Nanobody mutations against a bacterial nucleotidyl transferase domain protein

The site on this bacterial polymerase nucleotidyl transferase domain-containing protein posed a mixed chemical problem. A binder had to cover a hydrophobic C-terminal stretch, supply hydrogen-bond partners for its backbone, and accommodate charged side chains on the neighbouring helices.

Target sequence: MKGYFTMPLNQLMKILKSLEYEVHRKYKAELKGIFGSHAREEASGSSDIDLLVESDNGATLLDLSELGNFLEEKLERKVDLVCQSTLLEEIRPYIYNDLVLL

Starting nanobody: QLQLVESGGGLVQAGGSMRLSCAASGSIAGYQMGWHRQAPGKQRELVAAIRGDSTFYDDSVKGRFTISRDNTKNTVYLQMNSLKVEDTAVYYCARRERYDSSESYWGQGTQVTVSS

Co-folded model of the target and the binder:
């Protein structure tokens, strides 16, 4: 099924900002920003939402996995989470060049 | 056409401090502003960014650098403390455009050299 409306960047940001407290409280994470095709406003209806996050001390891989599921439910789209602290140096420019802060 | 002019760079000893300024010829309010740096032989990398009350720092500078802005002066600052030799680079100011998020206005850059 193609041709569904893409979520405009400003709408995506509003939704994510509204979730920041719950994300921090339940999943021990901070939403840092959006990158990739949505940040460039080049997303199609099938594009994944690429998010940069930072995990708090004590966060587990389960917390991150459950955060992904939570955001996919709220956004009704696939979400790819990238944790800032685990970024390889060679990949950082590709993420940072697109980064839109929440 | 927006112009960005960086200043404040120079030579400093390791452990020292330096403050960079980026004067814009137009409004910075409502825009994401960033400081990037490019060391010899490396790709330009984002160092810090600010939008509204939100800030971002690359892990290599977190705790040592502070980005700030003064919207009344259309100026963005980068306070750099506890400088290391690896901070040596040309530092660029950027304003991210809202109409084409892959586009930014860039300054000409200011050299920061940290000596051991």
């Amino acid at each position: 099924m193609k041709g569904y409306f893409t979520m405009p960047l400003n709408q995506l940001m509003k939704i994510l900002k509204s979730l920041e407290y719950e994300v921090h409280r339940k999943y021990k994470a901070e939403l840092k920003g959006i990158f990739g095709s949505h940040a460039r406003e080049e997303a199609s209806g099938s594009s994944d939402i690429d998010l940069l996050v930072e995990s708090d001390n004590g966060a587990t891989l389960l917390d991150l996995s459950e955060l992904g599921n939570f955001l996919e439910e709220k956004l009704e789209r696939k979400v790819d989470l990238v944790c800032q602290s685990t970024l390889l140096e060679e990949i950082r420019p590709y993420i940072y060049n697109d980064l839109v802060l929440l | 056409q927006l112009q960005l002019v960086e200043s404040g760079g120079g030579l400093v000893q390791a452990g020292g401090s330096m403050r960079l300024s980026c004067a814009a010829s137009g409004s910075i309010a409502g825009y994401q502003m960033g400081w990037h740096r490019q060391a010899p032989g490396k790709q330009r990398e984002l160092v810090a960014a600010i939008r509204g009350d939100s800030t971002f720092y690359d892990d290599s500078v977190k705790g040592r650098f502070t980005i700030s802005r003064d919207n009344t002066k259309n100026t963005v600052y980068l306070q750099m403390n506890s400088l290391k030799v690896e901070d040596t680079a040309v530092y660029y100011c950027a304003r991210r455009e809202r109409y084409d998020s892959s586009e930014s206005y860039w300054g000409q850059g200011t050299q920061v050299t940290v000596s051991s």

All structures, and all gains or losses in binding, were computed rather than measured. Numbering is sequential along each chain and follows no antibody scheme.

At the start, the binder's Gln32 in CDR1 and Arg51 and Ser54 in CDR2 hydrogen-bonded to the target's C-terminal backbone. The binder's Phe56 lay among leucines and a tyrosine, while its Arg96 in CDR3 reached the backbone of target Ala39. Each variant was made from the best design so far.

Variant 1. Leucine in place of Arg51 and arginine in place of Glu103 drew a prediction of no difference. Leucine still rested against target Leu101 but gave up the hydrogen bond to its backbone, suggesting that bond was dispensable. Position 103, in CDR3, had no lasting contact either way. Neither mutation was kept.

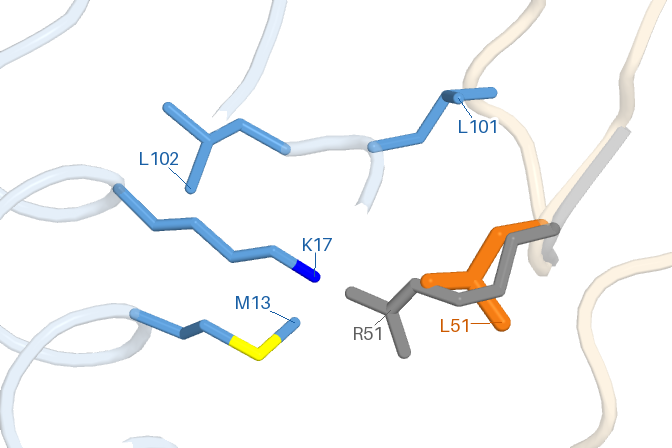
Leucine (orange) in place of Arg51 (gray), with target Met13, Lys17, Leu101 and Leu102 (blue). Each close-up shows one of several predicted models, with close polar atoms joined by dashes; the text counts only contacts that most of the models share.

Variant 2. The form with tyrosine in place of Phe56 was predicted to perform far worse than the starting design. Phenylalanine had nestled among target Leu52, Gln84, Tyr96, Leu99 and Leu101. The mutant could not be placed reliably, but that largely nonpolar pocket probably had no room or partner for a hydroxyl.

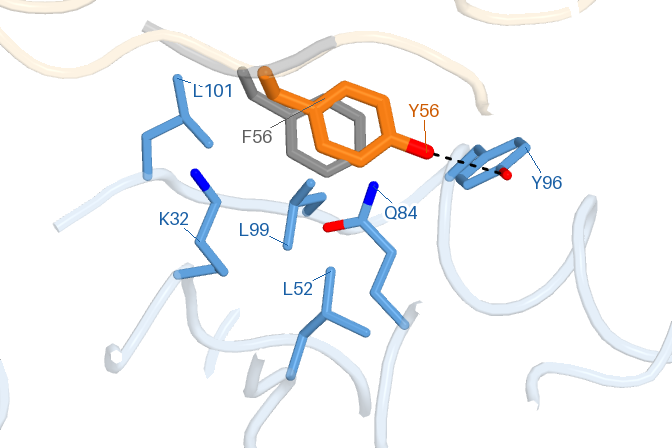
Tyrosine in place of Phe56, with target Leu52, Gln84, Tyr96, Leu99 and Leu101.

Variant 3. The mutant with methionine in place of Asp58 and tyrosine in place of Arg98 was expected to bind much as the start did, and was not kept. In CDR2, methionine lost aspartate's hydrogen bond to target Tyr96. In CDR3, tyrosine grazed target Glu41 and Val100, where arginine had made no steady contact.

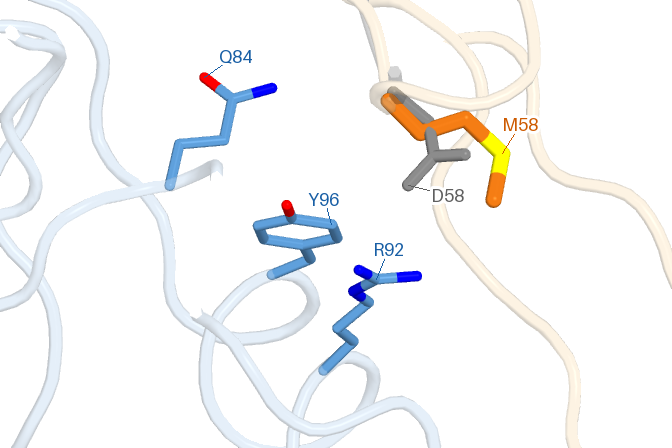
Methionine in place of Asp58, with target Gln84, Arg92 and Tyr96.

Variant 4. For leucine in place of Ser54 and asparagine in place of Asp58, the computed call was far worse. No dependable complex emerged. Leucine lacked the hydroxyl with which serine could bond to the backbone of target Leu102, a plausible cause, although asparagine's share was not isolated.

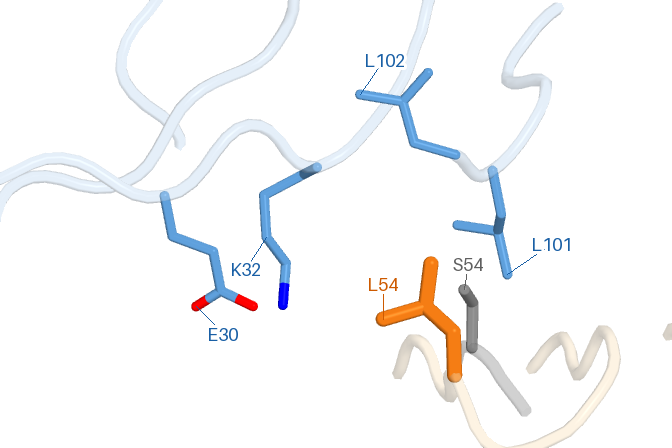
Leucine in place of Ser54, with target Glu30, Lys32, Leu101 and Leu102.

Variant 5. With isoleucine in place of Gln32 and tryptophan in place of Phe56, the modelled binder performed far worse than the start. Its position was uncertain. Isoleucine could not reproduce glutamine's hydrogen bonds to the backbone of target Leu99 and Leu101, and tryptophan may have overfilled the phenylalanine pocket.

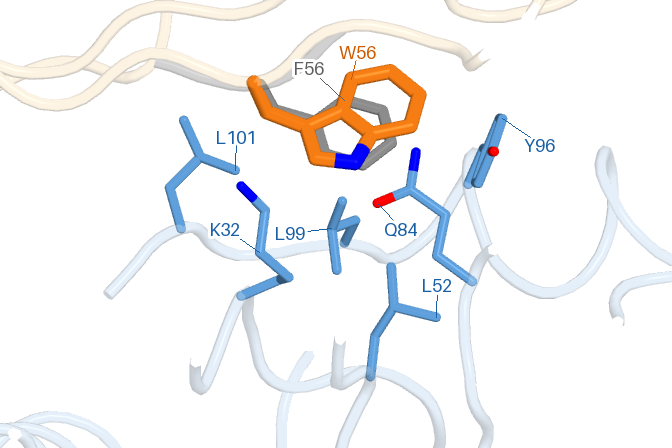
Tryptophan in place of Phe56, laid onto the earlier pose, with target Leu52, Tyr96, Leu99 and Leu101.

Variant 6. The mutant with tyrosine in place of Arg51 and lysine in place of Arg96 was expected to bind far less avidly. The arginines had bonded to the backbone of target Leu101 and Ala39, respectively. Without a credible pose, the loss could not be traced to either mutation.

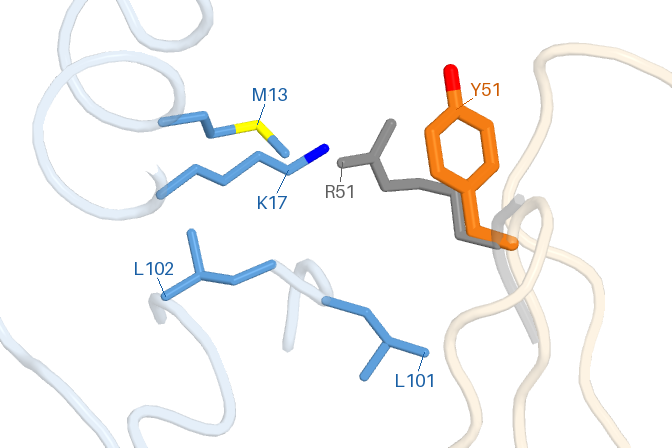
Tyrosine in place of Arg51, laid onto the earlier pose, with target Met13, Lys17, Leu101 and Leu102.

Variant 7. Asparagine in place of Tyr99 and serine in place of Asp100 were predicted to be better, giving a new best design so far. Neither old CDR3 residue had engaged the target steadily, and asparagine only brushed target Glu41. The binder's Arg51 even lost its hydrogen bond, and its Arg96 left target Val100. The contacts did not explain the gain.

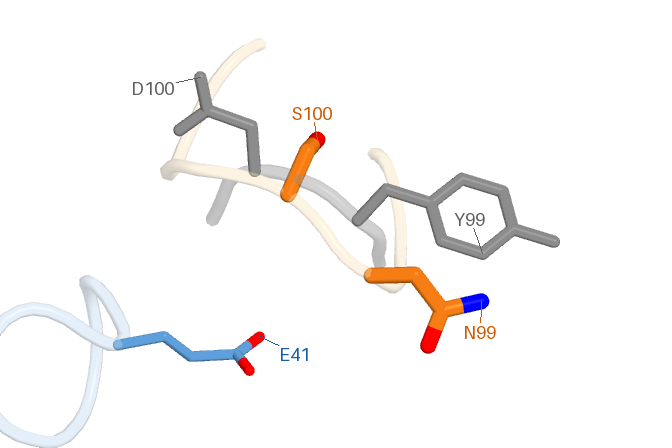
Asparagine in place of Tyr99 and serine in place of Asp100, with target Glu41.

Variant 8. The form with glutamate in place of Asp58 and glycine in place of Ser102 was predicted to perform on a par with the best design so far, which stood. Glutamate preserved the salt bridge that aspartate by now made with target Arg92, but lost the contacts with target Tyr96. Position 102, in CDR3, stayed free.

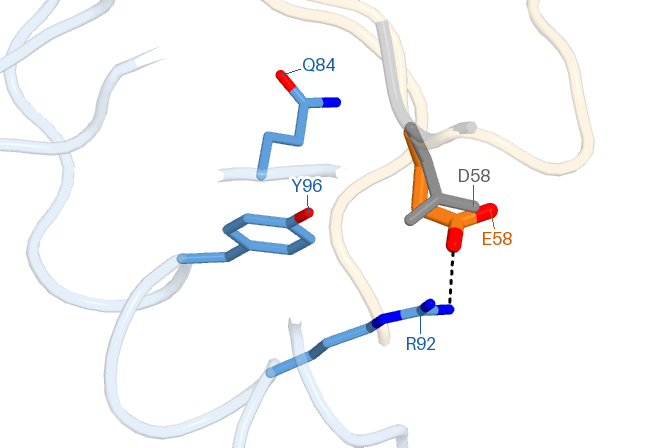
Glutamate in place of Asp58, with target Gln84, Arg92 and Tyr96.

Variant 9. With isoleucine in place of Gln32 and aspartate in place of Ser54, predicted binding was far weaker. Both positions lost their bonds to the C-terminal backbone and the binder sat differently, with isoleucine against target Tyr94 and aspartate paired with target Arg40 but near the like-charged Glu42. The lost bonds may have set the original orientation.

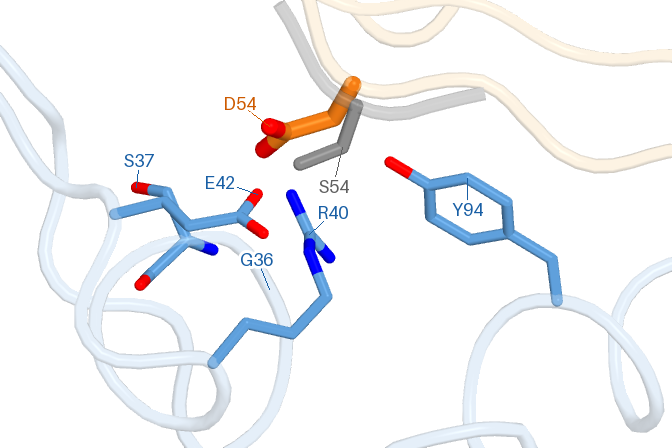
Aspartate in place of Ser54, the old binder laid onto the new pose, with target Arg40, Glu42 and Tyr94.

Variant 10. For leucine in place of Ile50 and tyrosine in place of Asp58, the computed call was worse. Position 50, in CDR2, still only skimmed target Leu101. Tyrosine leaned on target Arg92 and Tyr96 and bonded to Glu89, but gave up aspartate's salt bridge. Although the binder's Asp59 took over that bridge, its Glu45 approached target Glu89, possibly adding repulsion.

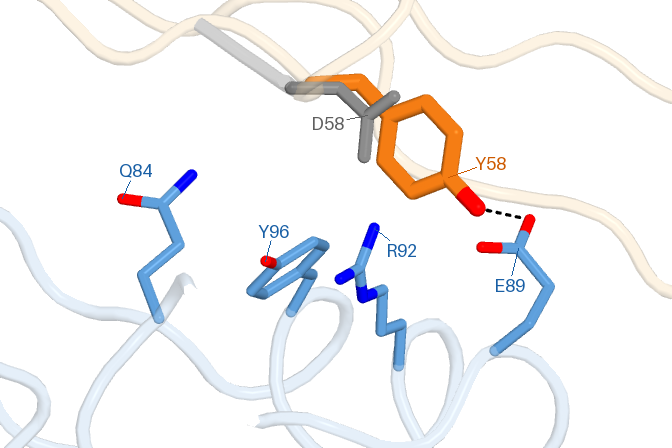
Tyrosine in place of Asp58, with target Gln84, Glu89, Arg92 and Tyr96.

Variant 11. The mutant with aspartate in place of Ser54 and lysine in place of Arg96 was expected to bind less avidly. Aspartate exchanged the backbone bond to target Leu102 for a salt bridge with target Lys17. Lysine lost the bond to target Ala39 and merely grazed Asn97 and Leu99. The new ion pair apparently did not compensate.

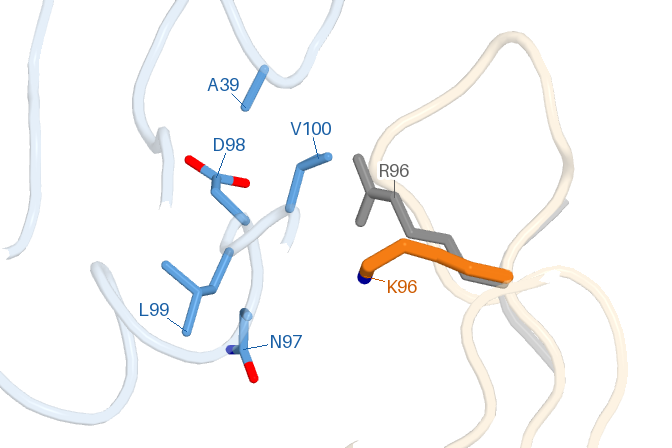
Lysine in place of Arg96, with target Ala39, Asn97, Asp98 and Leu99.

Variant 12. With asparagine in place of Gln32 and methionine in place of Phe56, the modelled binder performed far worse. It found no convincing pose. The shorter amide may have fallen short of the target backbone, and flexible methionine may have filled the pocket less well than a flat ring.

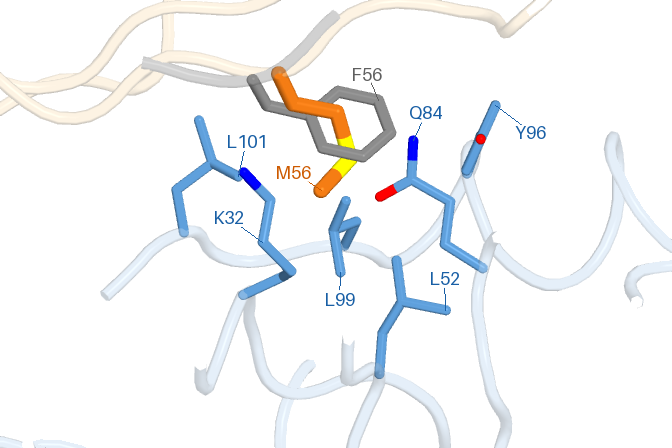
Methionine in place of Phe56, with target Leu52, Tyr96, Leu99 and Leu101.

Variant 13. Tyrosine in place of both Asn99 and Glu103 drew a prediction of no difference, and the pair was set aside. Restoring tyrosine at 99 removed the faint contact with target Glu41, while position 103 remained without a steady partner.

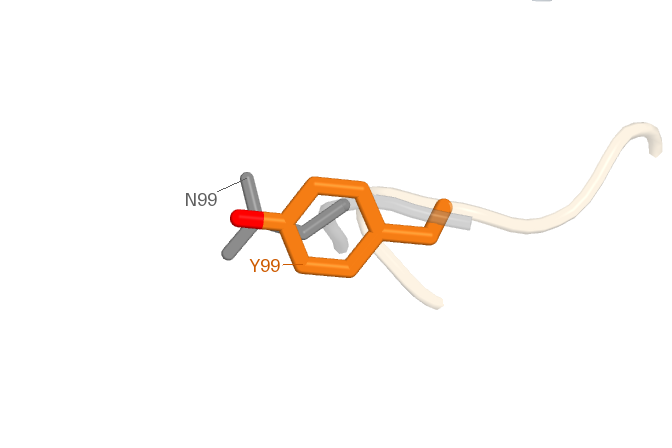
Tyrosine in place of Asn99, the old binder laid onto the new pose, with no target residue near enough to draw.

Variant 14. The form with only tyrosine in place of Glu103 was predicted to perform better and became the best design so far. Neither side chain touched the target consistently, and the binder's Ala49 slipped off target Leu101, so contacts offered no explanation. Comparison with variant 13 suggested that asparagine suited position 99 better than tyrosine.

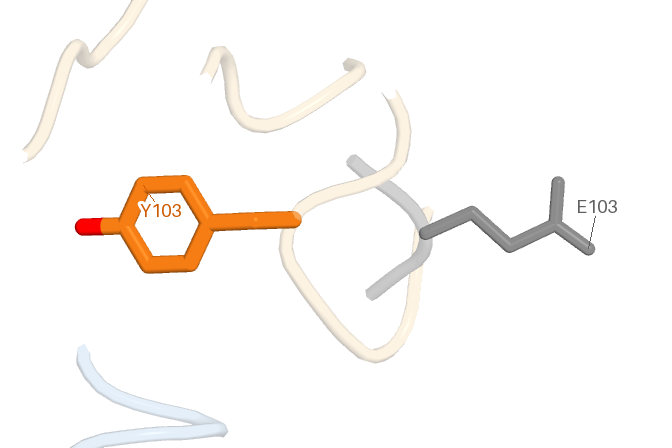
Tyrosine in place of Glu103, the old binder laid onto the new pose, with no target residue near enough to draw.

Variant 15. The mutant with phenylalanine in place of Ser101 was expected to bind less avidly. Both residues lay against target Arg40, so the larger one gained no new partner. Perhaps a small polar residue simply fitted this part of CDR3 more easily.

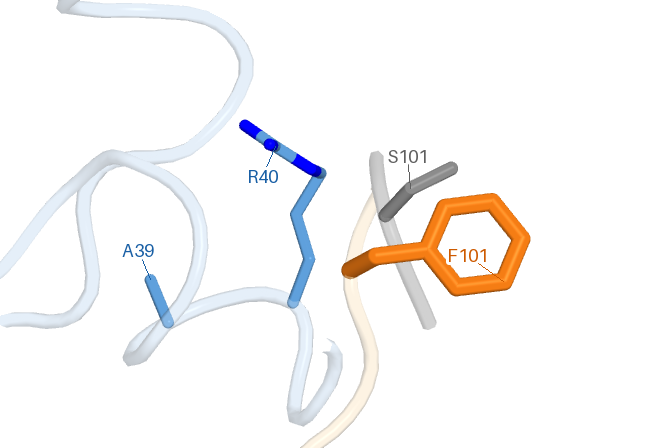
Phenylalanine in place of Ser101, with target Ala39 and Arg40.

Variant 16. For methionine in place of both Ser54 and Thr55, the computed call was far worse. The binder's Met54 lay against target Glu30, Lys32 and Leu101, and position 55, formerly brushing target Leu101, bonded through its backbone to Lys32. However, the bonds to target Leu102 and Ala39 and the salt bridge with Arg92 disappeared, probably outweighing those additions.

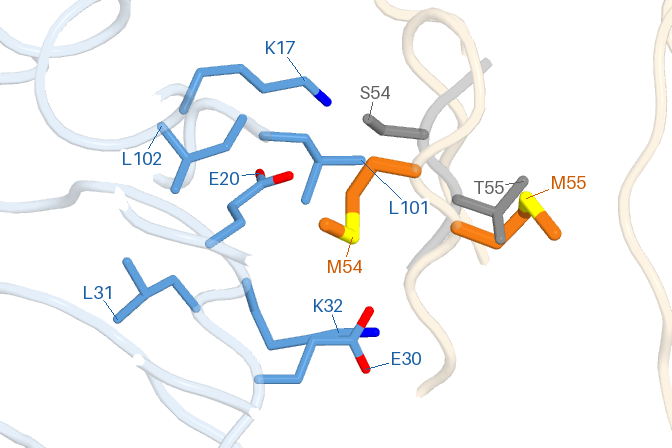
Methionine in place of Ser54 and Thr55, with target Glu30, Lys32, Leu101 and Leu102.

Variant 17. With lysine in place of Arg96 and proline in place of Ser102, the modelled binder performed better, and both were carried forward. Arginine had by then bonded to the backbone of target Ala39 and Asp98, whereas lysine reached that of Asp98 and Leu99. Proline lost serine's slight contact with target Asn97, but the binder's Asn99 settled onto target Met13 and Val100, and its Ser100 onto target Arg40. Since lysine had also appeared in two poorer variants, any benefit may have depended on proline shaping the loop.

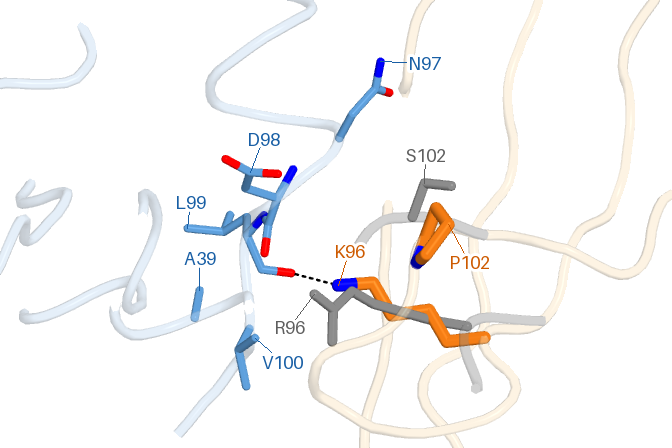
Lysine in place of Arg96 and proline in place of Ser102, with target Ala39, Asn97, Asp98 and Leu99.

Variant 18. The mutant with tryptophan in place of both Gln32 and Tyr103 was expected to bind far less avidly. It could not be positioned with confidence. Tyrosine had only grazed target Tyr96, so losing glutamine's backbone bonds was the likelier, though unproven, cause.

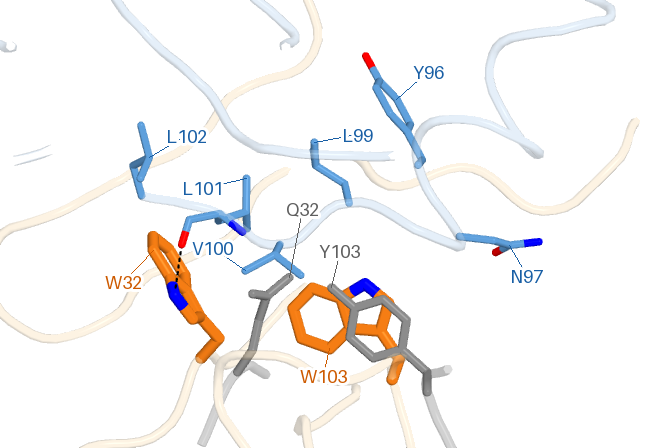
Tryptophan in place of Gln32 and Tyr103, with target Tyr96, Leu99, Val100 and Leu101.

The overall best was variant 17, predicted to bind far better than the start, with a confidently modelled interface. Its mutations all lay in CDR3: Lys96, Asn99, Ser100, Pro102 and Tyr103.

Final sequence: QLQLVESGGGLVQAGGSMRLSCAASGSIAGYQMGWHRQAPGKQRELVAAIRGDSTFYDDSVKGRFTISRDNTKNTVYLQMNSLKVEDTAVYYCARKERNSSPYSYWGQGTQVTVSS

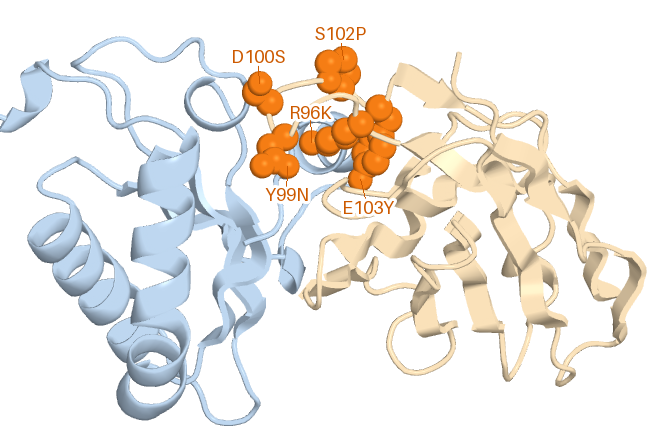
The final complex, with the target pale blue, the binder pale orange and side chains that differ from the start as orange spheres.

The predictions favored a binder that held the target's C-terminal backbone with polar side chains, namely Gln32, Ser54 and Lys96, and filled the adjacent hydrophobic pocket with Phe56. Binder Arg51 and Asp58 added polar contacts but tolerated some replacements. In CDR3, they favored small polar residues at 99 to 101, near target Met13, Arg40 and Glu41, followed by proline and tyrosine. They disfavored tyrosine at 56, phenylalanine at 101, and every variant that replaced Gln32 or Ser54, although those two were only ever changed alongside another position.